A phenylalanine, carried on a strand just beyond two arginines and a methionine, marked the site addressed by a 91-residue minibinder on a bacterial TfoX N-terminal domain-containing protein.

Target sequence: MDPRVNSFIEFVRDQLRDLGNTTFRRMFGGYGIYAGETFFGILHAGRLYFKTNTASRVRYRDRGMEALRATAKQTLTNYYEVPADVLEDSEVLTEWARQSIAVAGIRDTRTAPARSRAKKK

Starting binder: QNIRAVRDGDILIVDAEDEDMKTVSRLFFEALDWLKRNGATLEEGAAEFARRLKKEFGSRVSDYVLEVFKRYFKEFADPLLDNVNPEDPDQ

Predicted complex (target, then binder):
């Protein structure tokens, strides 16, 4: 593990201490962040991204933040970078995180992919 | 050097050099995009990810490792998609 990545994880964990127990799970190219069972954030390339919807991303875009570019060709349009001033203020970061958790906790089954195709019997 | 997926508690750790890690990440997001473009199921997307991994790495990735990566795809594909909230863009 790169020590700089571990230090950033611990910094974010400490900033979010009032959320209670958060877990960081290794992803390809970064880490996924959970509050309980809710995946709400991503650490990627030394930056923190939170899950958004159309309404909640306004505050991100007002700060000039952009969606996570996962690869040269792929952008995760619902994950926006957390501004540095927000990241460095634990109370504000926690408020933004709670909003993100609420957004991520609502699963839209109308557009979610099925796990498998139904069997005909 | 072989691609290994090693369990650390409930987390997969890729035991590979940095370039192989970047390649795996690219293949994951390509399979995620393929799933979105084709309206595929999570199982079909996981199979596509495994197919891309096998094509890229050949014998460097075992059938056991491919099954672990398929489970990993299914866990992370859904939360990474842009369809969690039914706000305006889904109309």
């Amino acid at each position: 593990m790169d020590p700089r990545v571990n230090s950033f994880i611990e910094f974010v964990r400490d900033q979010l201490r009032d959320l209670g127990n958060t877990t960081f799970r290794r992803m390809f190219g970064g880490y996924g962040i959970y509050a309980g069972e809710t995946f709400f954030g991503i650490l990627h390339a030394g930056r923190l991204y939170f899950k958004t919807n159309t309404a909640s991303r306004v505050r991100y875009r007002d700060r000039g933040m952009e969606a996570l570019r996962a690869t040269a060709k792929q952008t995760l349009t619902n994950y926006y970078e957390v501004p540095a001033d927000v990241l460095e203020d634990s109370e504000v970061l926690t408020e933004w995180a709670r909003q993100s958790i609420a957004v991520a906790g609502i699963r839209d089954t109308r557009t979610a992919p099925a796990r498998s195709r139904a069997k005909k019997k | 050097q072989n691609i290994r997926a090693v369990r650390d508690g409930d987390i997969l750790i890729v035991d590979a050099e940095d370039e192989d890690m970047k390649t795996v990440s690219r293949l994951f997001f390509e399979a995620l995009d393929w799933l979105k473009r084709n309206g595929a199921t999570l199982e079909e997307g996981a199979a596509e990810f495994a197919r891309r991994l096998k094509k890229e790495f050949g014998s460097r990735v075992s059938d056991y490792v491919l099954e672990v990566f398929k489970r990993y795809f299914k866990e992370f594909a859904d939360p990474l998609l842009d369809n969690v909230n039914p706000e305006d863009p889904d109309q």

All structures and effects described here were computed predictions, untested by experiment.

At the outset, the binder's three helices gathered around that residue, target Phe28. The first helix also met the target loop from Ala70 to Leu76, while the third lay across target Tyr34, Phe39 and Tyr79. Each round introduced substitutions into the running best, initially this design.

## Round 1: positions 69 and 83

With Phe69→Ala/Asn83→Ser, the binder was expected to bind more tightly, and both substitutions were kept. In the third helix, position 69 gave up steady contact with target Phe28, while position 83 exchanged a backbone hydrogen bond to target Thr111 for contact with Tyr79. The binder resettled, and its Asp8, Ile13 and Asp15 engaged target Arg26. That may explain the gain, though neither substitution could be credited alone.

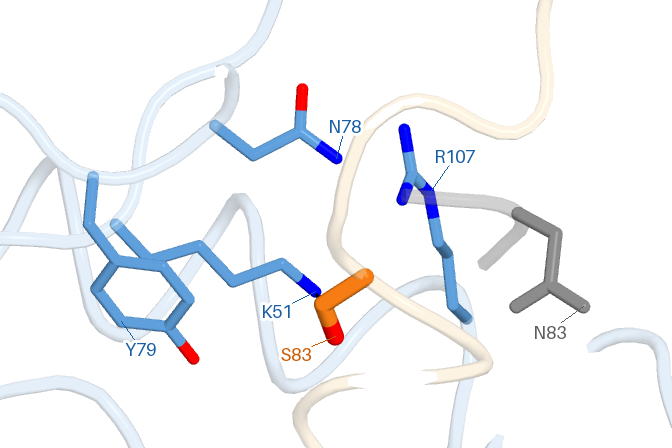
Asn83→Ser near target Asn78 and Tyr79, with the old binder overlaid on the new pose (old side chain gray, new orange, target residues blue). The close-ups each come from a single predicted structure, whose polar contacts are dashed; some don't hold up in repeat predictions, and the text doesn't count them.

## Round 2: positions 42 and 80

Within the binder, Leu42→Val/Leu80→Tyr decreased predicted affinity and was discarded. Val42, in the second helix, only grazed target Arg115. Leu80 had rested against target Phe39 and Tyr79; tyrosine left Phe39 and reached Met27, Ile42 and Leu76 as the binder moved. The larger, more polar ring may have suited this hydrophobic patch less well.

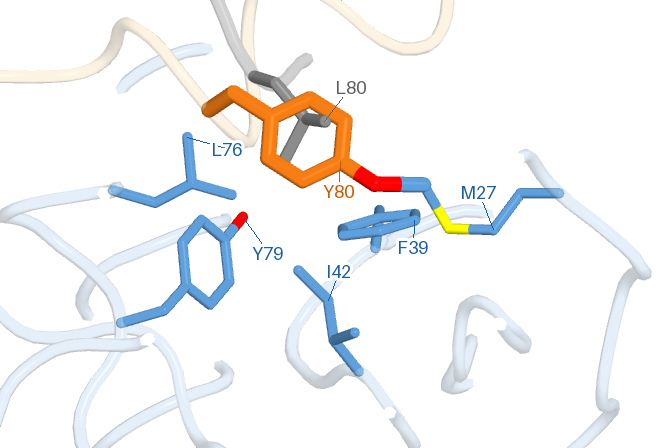
Leu80→Tyr among target Met27, Phe39, Ile42, Leu76 and Tyr79.

## Round 3: positions 36 and 83

Applied to the running best, Lys36→Phe/Ser83→Thr disfavored modelled binding and was dropped. Neither residue at binder position 36 held a lasting contact. Thr83 stayed against target Tyr79, adding contact with Asn78 and a backbone hydrogen bond to Thr77. The binder shifted, but these contacts did not explain the decline.

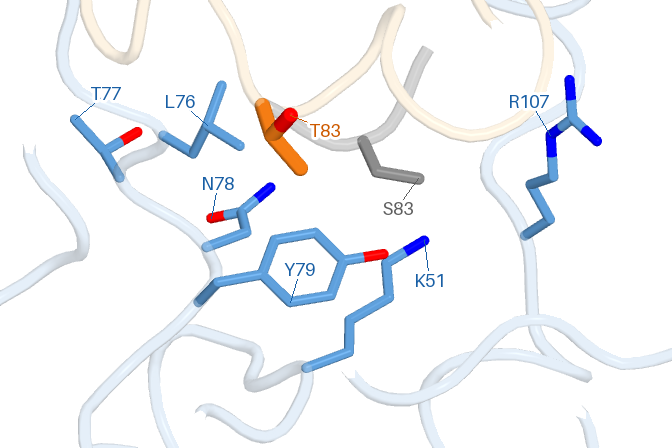
Ser83→Thr beside target Thr77, Asn78 and Tyr79.

## Round 4: position 72

Predicted engagement of the target by the Tyr72→Arg variant intensified greatly, making it the running best. From the third helix, the tyrosine had lain along target Arg26, Met27 and Phe28 and hydrogen-bonded to their backbone. Arginine retained only the Phe28 contact, while binder Phe76 reached target Arg26 in an altered pose. A flexible cation can pair well with an aromatic ring, although the contacts alone did not account for so large a gain.

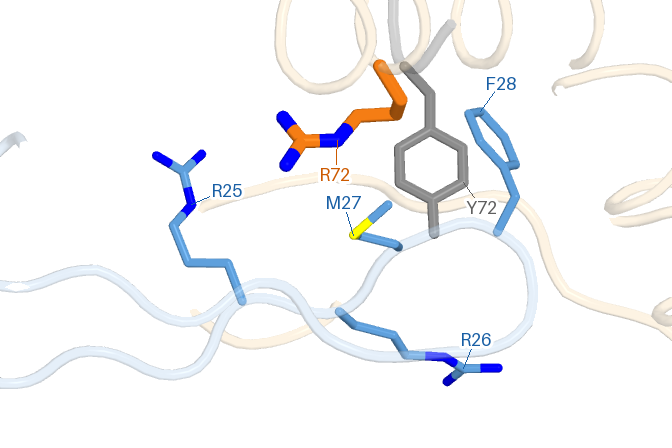
Tyr72→Arg against target Arg25, Arg26, Met27 and Phe28.

## Round 5: positions 30 and 81

With Glu30→Gln/Leu81→Pro, the binder was expected to bind far less tightly, and the pair was rejected. Binder Glu30 had brushed target Gln74, and Leu81 had leaned on target Pro113. The variant could not be placed reliably. Proline lacks a backbone amide hydrogen and plausibly disrupted the third helix.

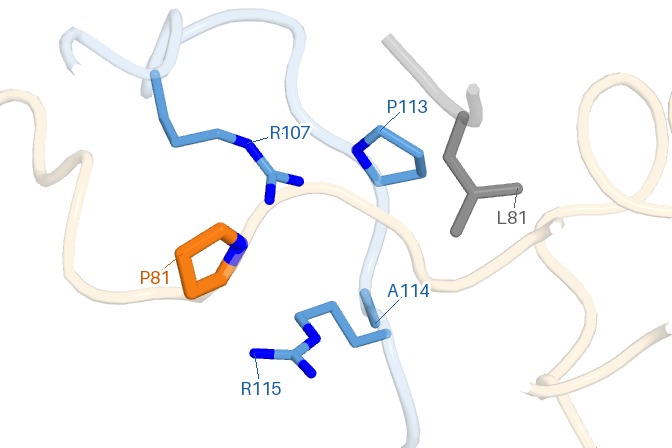
Leu81→Pro, overlaid on the earlier pose, near target Arg107 and Pro113.

## Round 6: position 39

The Gly39→Tyr change did not appreciably alter computed affinity and was not retained. Although the binder moved, neither residue at this loop position made sustained contact with the target.

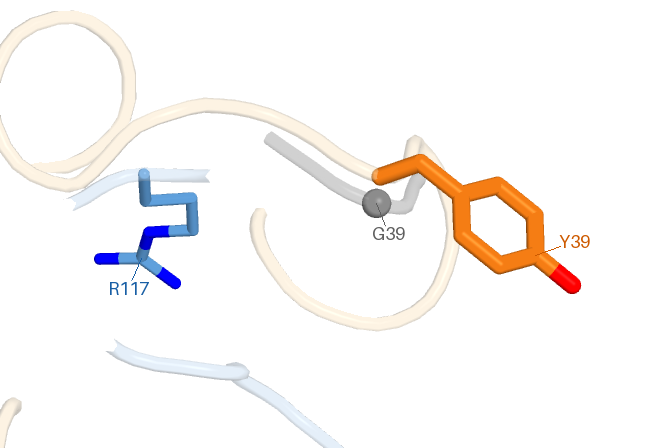
Gly39→Tyr shown with target Arg117.

## Round 7: positions 72 and 82

Applied to the running best, Arg72→Asp/Asp82→Glu strongly disfavored predicted binding and was discarded. Asp72 still touched target Phe28, but a short carboxylate is generally a poor partner for an aromatic face. Glu82 kept the salt bridge to target Lys51 and added one to Arg107, while losing the backbone hydrogen bond to Asn78. Either substitution could have contributed.

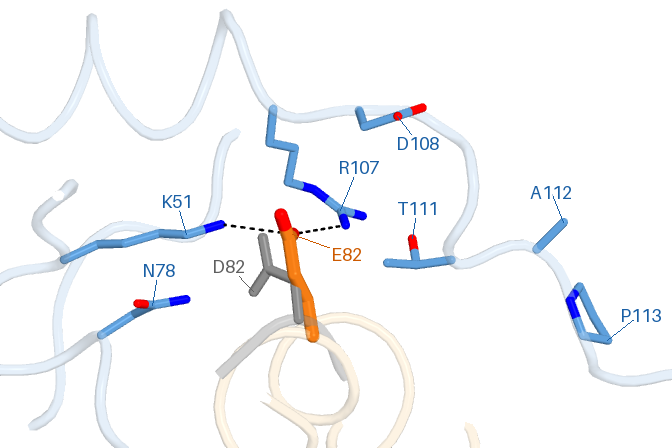
Asp82→Glu near target Lys51, Asn78 and Arg107.

## Round 8: positions 88 and 91

Modelled engagement by the Asp88→Gln/Gln91→His variant persisted essentially unchanged, and the running best stood. Both positions lay in the binder's tail, without a stable target partner before or after.

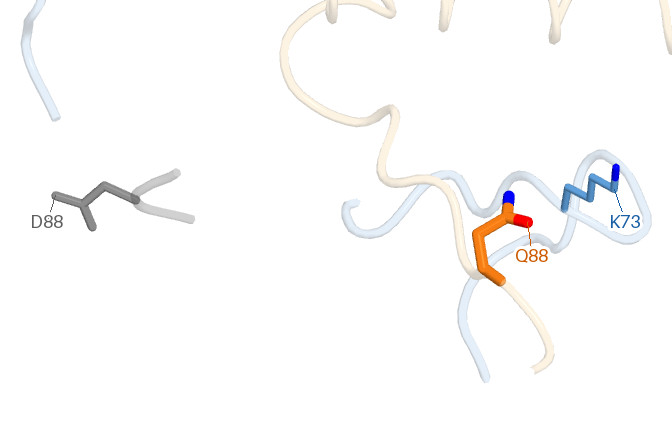
Asp88→Gln with target Lys73, the old binder overlaid on the new pose.

## Round 9: positions 69 and 82

With Ala69→Leu/Asp82→Ala, weaker binding was expected, and neither was kept. Leucine met target Phe28 more fully than alanine had, but binder Val14 and Met21 lost that ring, and Asp15 lost its salt bridge to target Arg26. Ala82 surrendered both the salt bridge to target Lys51 and the hydrogen bond to Asn78. The polar losses may have outweighed the new packing.

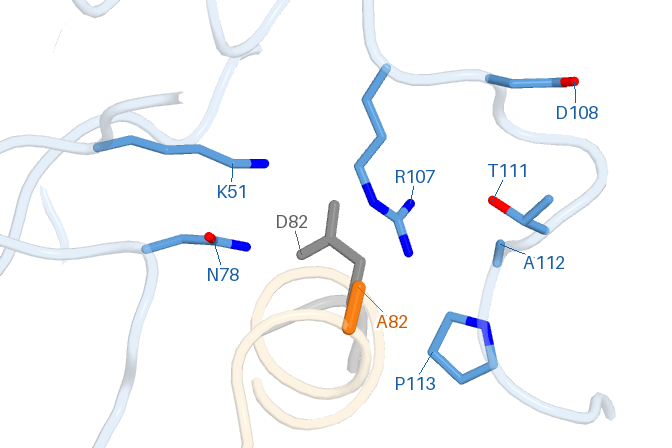
Asp82→Ala near target Lys51, Asn78 and Arg107.

## Round 10: positions 69 and 78

The Ala69→Tyr/Asp78→Glu change lowered predicted affinity and was set aside. Tyr69 pressed against target Phe28, the binder shifted, and Glu78 failed to keep the aspartate's salt bridge to target Arg115. Bulk at position 69 again accompanied a decline, but the lost charge pair was an equally plausible cause.

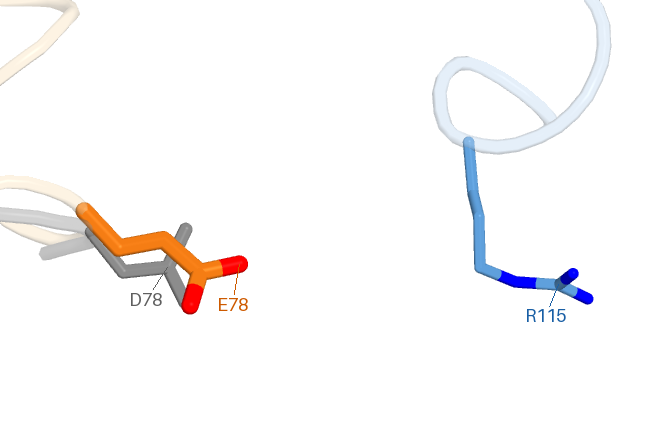
Asp78→Glu shown with target Arg115.

## Round 11: position 79

Applied to the running best, Pro79→Leu was computed to be binding-neutral and was not adopted. Both side chains rested on target Phe39 from the third helix, suggesting that either nonpolar shape sufficed.

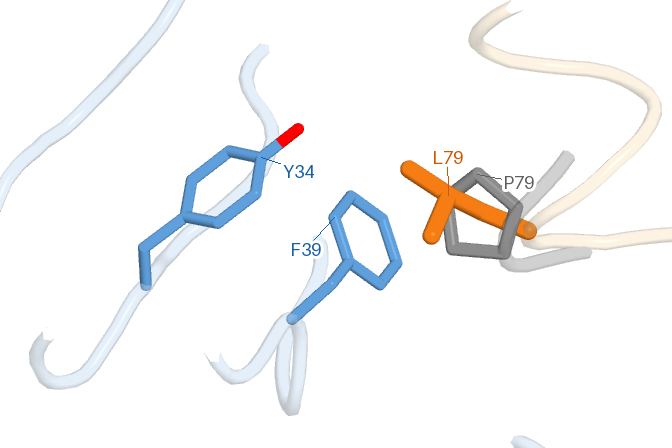
Pro79→Leu beside target Tyr34 and Phe39.

## Round 12: positions 33 and 73

Predicted engagement by the Asp33→Ile/Phe73→Leu variant stayed about level, leaving the running best in place. Ile33 contacted target Gln74 as aspartate had, and position 73 remained at the fringe of target Phe28. Contacts gained and lost elsewhere may have cancelled out.

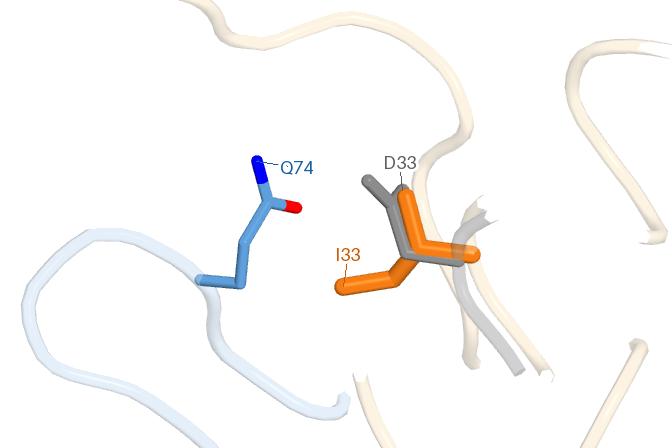
Asp33→Ile beside target Gln74.

## Round 13: positions 30 and 82

With Glu30→Asp/Asp82→Glu, the binder was expected to bind less tightly, and the pair was dropped. Asp30 turned a glancing contact with target Gln74 into a hydrogen bond. Glu82 paired with target Arg107 but released Lys51 and Asn78, suggesting that length mattered here as well as charge.

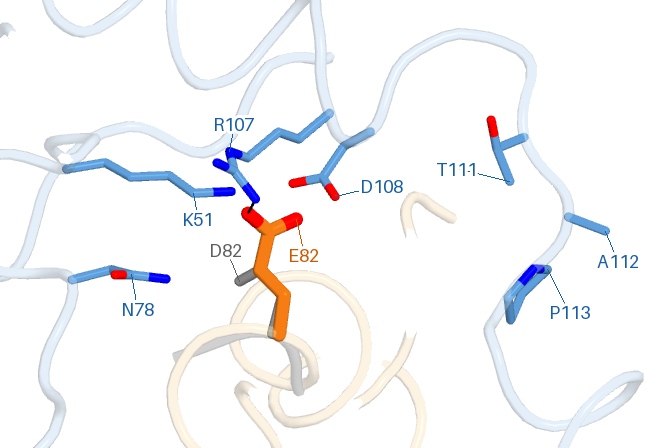
Asp82→Glu among target Lys51, Asn78 and Arg107.

## Round 14: positions 11 and 33

Within the binder, Ile11→Glu/Asp33→Phe increased predicted affinity and was carried forward. On the second strand, Ile11 had scarcely reached target Arg25, whereas glutamate formed a salt bridge with it. Phe33 preserved the contact with target Gln74 and extended to Leu76, a natural partner for a nonpolar ring. As the pose adjusted, binder Arg72 also hydrogen-bonded to the backbone of target Arg26. Any of these gains could have helped.

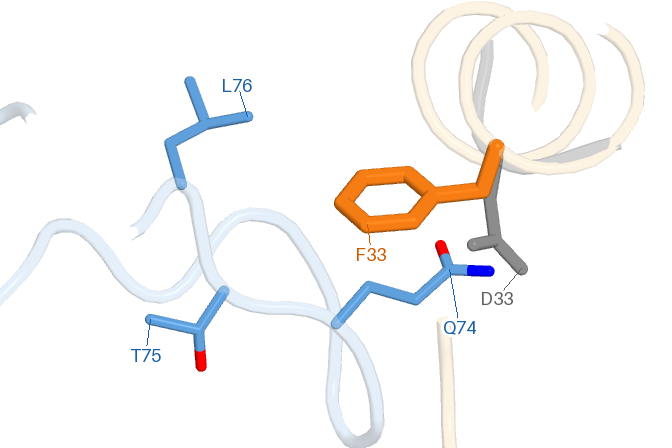
Asp33→Phe against target Gln74, Thr75 and Leu76.

## Round 15: positions 15 and 24

Applied to the running best, Asp15→Glu/Val24→Ile was neutral for modelled binding and was not kept. These conservative substitutions preserved, respectively, the salt bridge to target Arg26 and the nonpolar contact with target Phe28.

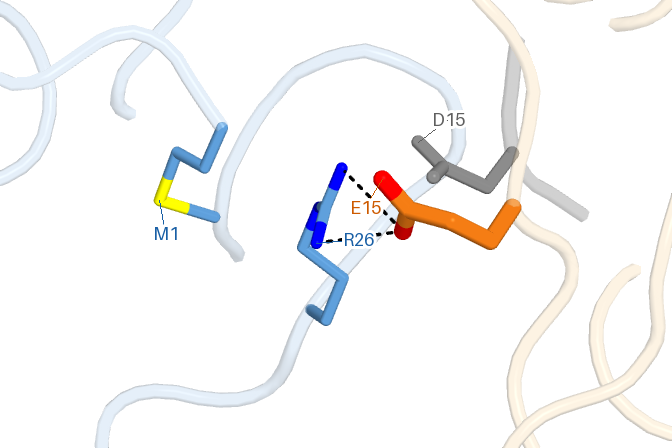
Asp15→Glu with target Met1 and Arg26.

## Round 16: positions 13 and 30

Computed engagement by the Ile13→Val/Glu30→Asn variant intensified, and it became the running best. Val13 lay against target Arg26 as isoleucine had. Asn30 hydrogen-bonded to target Gln74, which glutamate had only skimmed, and the binder's tail settled against target Lys73 and Gln74. Amides pair readily with one another, but the two substitutions' effects were not separated.

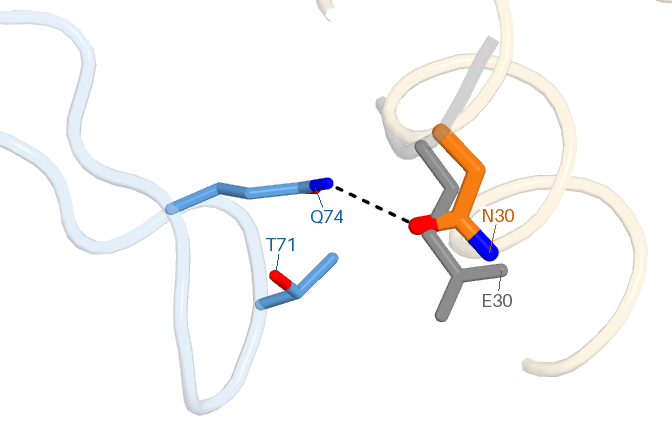
Glu30→Asn near target Thr71 and Gln74.

## Round 17: positions 29 and 30

With Phe29→Val/Asn30→Gly, the binder was expected to bind about as tightly, and the running best stood. Val29 kept target Ala70 and Thr71 while exchanging Leu76 for Gln74. Gly30 lost the hydrogen bond to target Gln74, and tail contacts fell away. The lack of a penalty suggested that these interactions were dispensable or compensated.

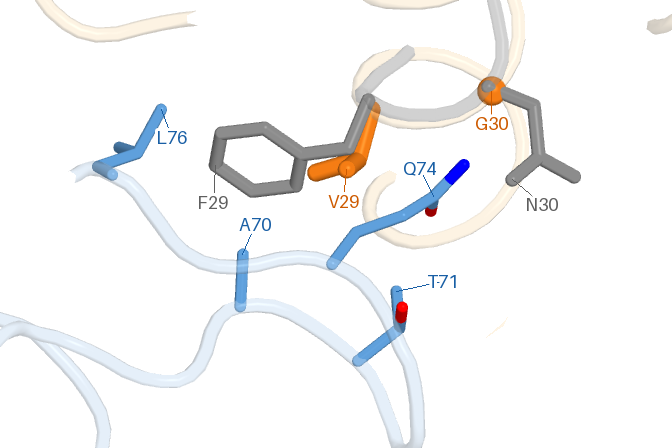
Phe29→Val/Asn30→Gly beside target Ala70, Thr71, Gln74 and Leu76.

## The resulting interface

The best design was that of round 16, predicted to bind far better than the start. It carried Ile11→Glu/Ile13→Val/Glu30→Asn/Asp33→Phe/Phe69→Ala/Tyr72→Arg/Asn83→Ser.

Final binder: QNIRAVRDGDELVVDAEDEDMKTVSRLFFNALFWLKRNGATLEEGAAEFARRLKKEFGSRVSDYVLEVAKRRFKEFADPLLDSVNPEDPDQ

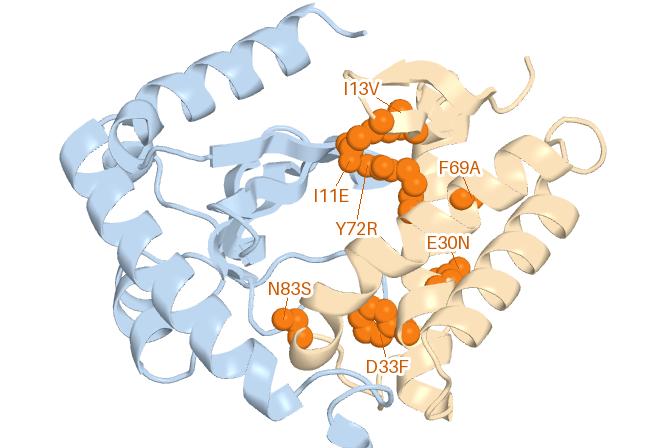
The final complex, with the target pale blue, the binder pale orange and the substituted side chains as orange spheres.

The predictions favored enclosing target Phe28 with nonpolar side chains at binder positions 14, 21, 24, 28 and 49, together with arginine at 72, the only substitution to bring a gain on its own. The preferred design answered target Arg25 and Arg26 with acids at 11, 15 and 75. It covered the neighboring hydrophobic surface with phenylalanine at 33 and 76, a nonpolar residue at 79 and leucine at 80, and met target Lys51, Asn78 and Tyr79 with aspartate at 82 and serine at 83.

The predictions argued against proline at binder position 81, an acid at 72, larger residues at 69, 80 or 83, and replacement of the aspartates at 78 and 82, although each of these cautions rested on paired substitutions.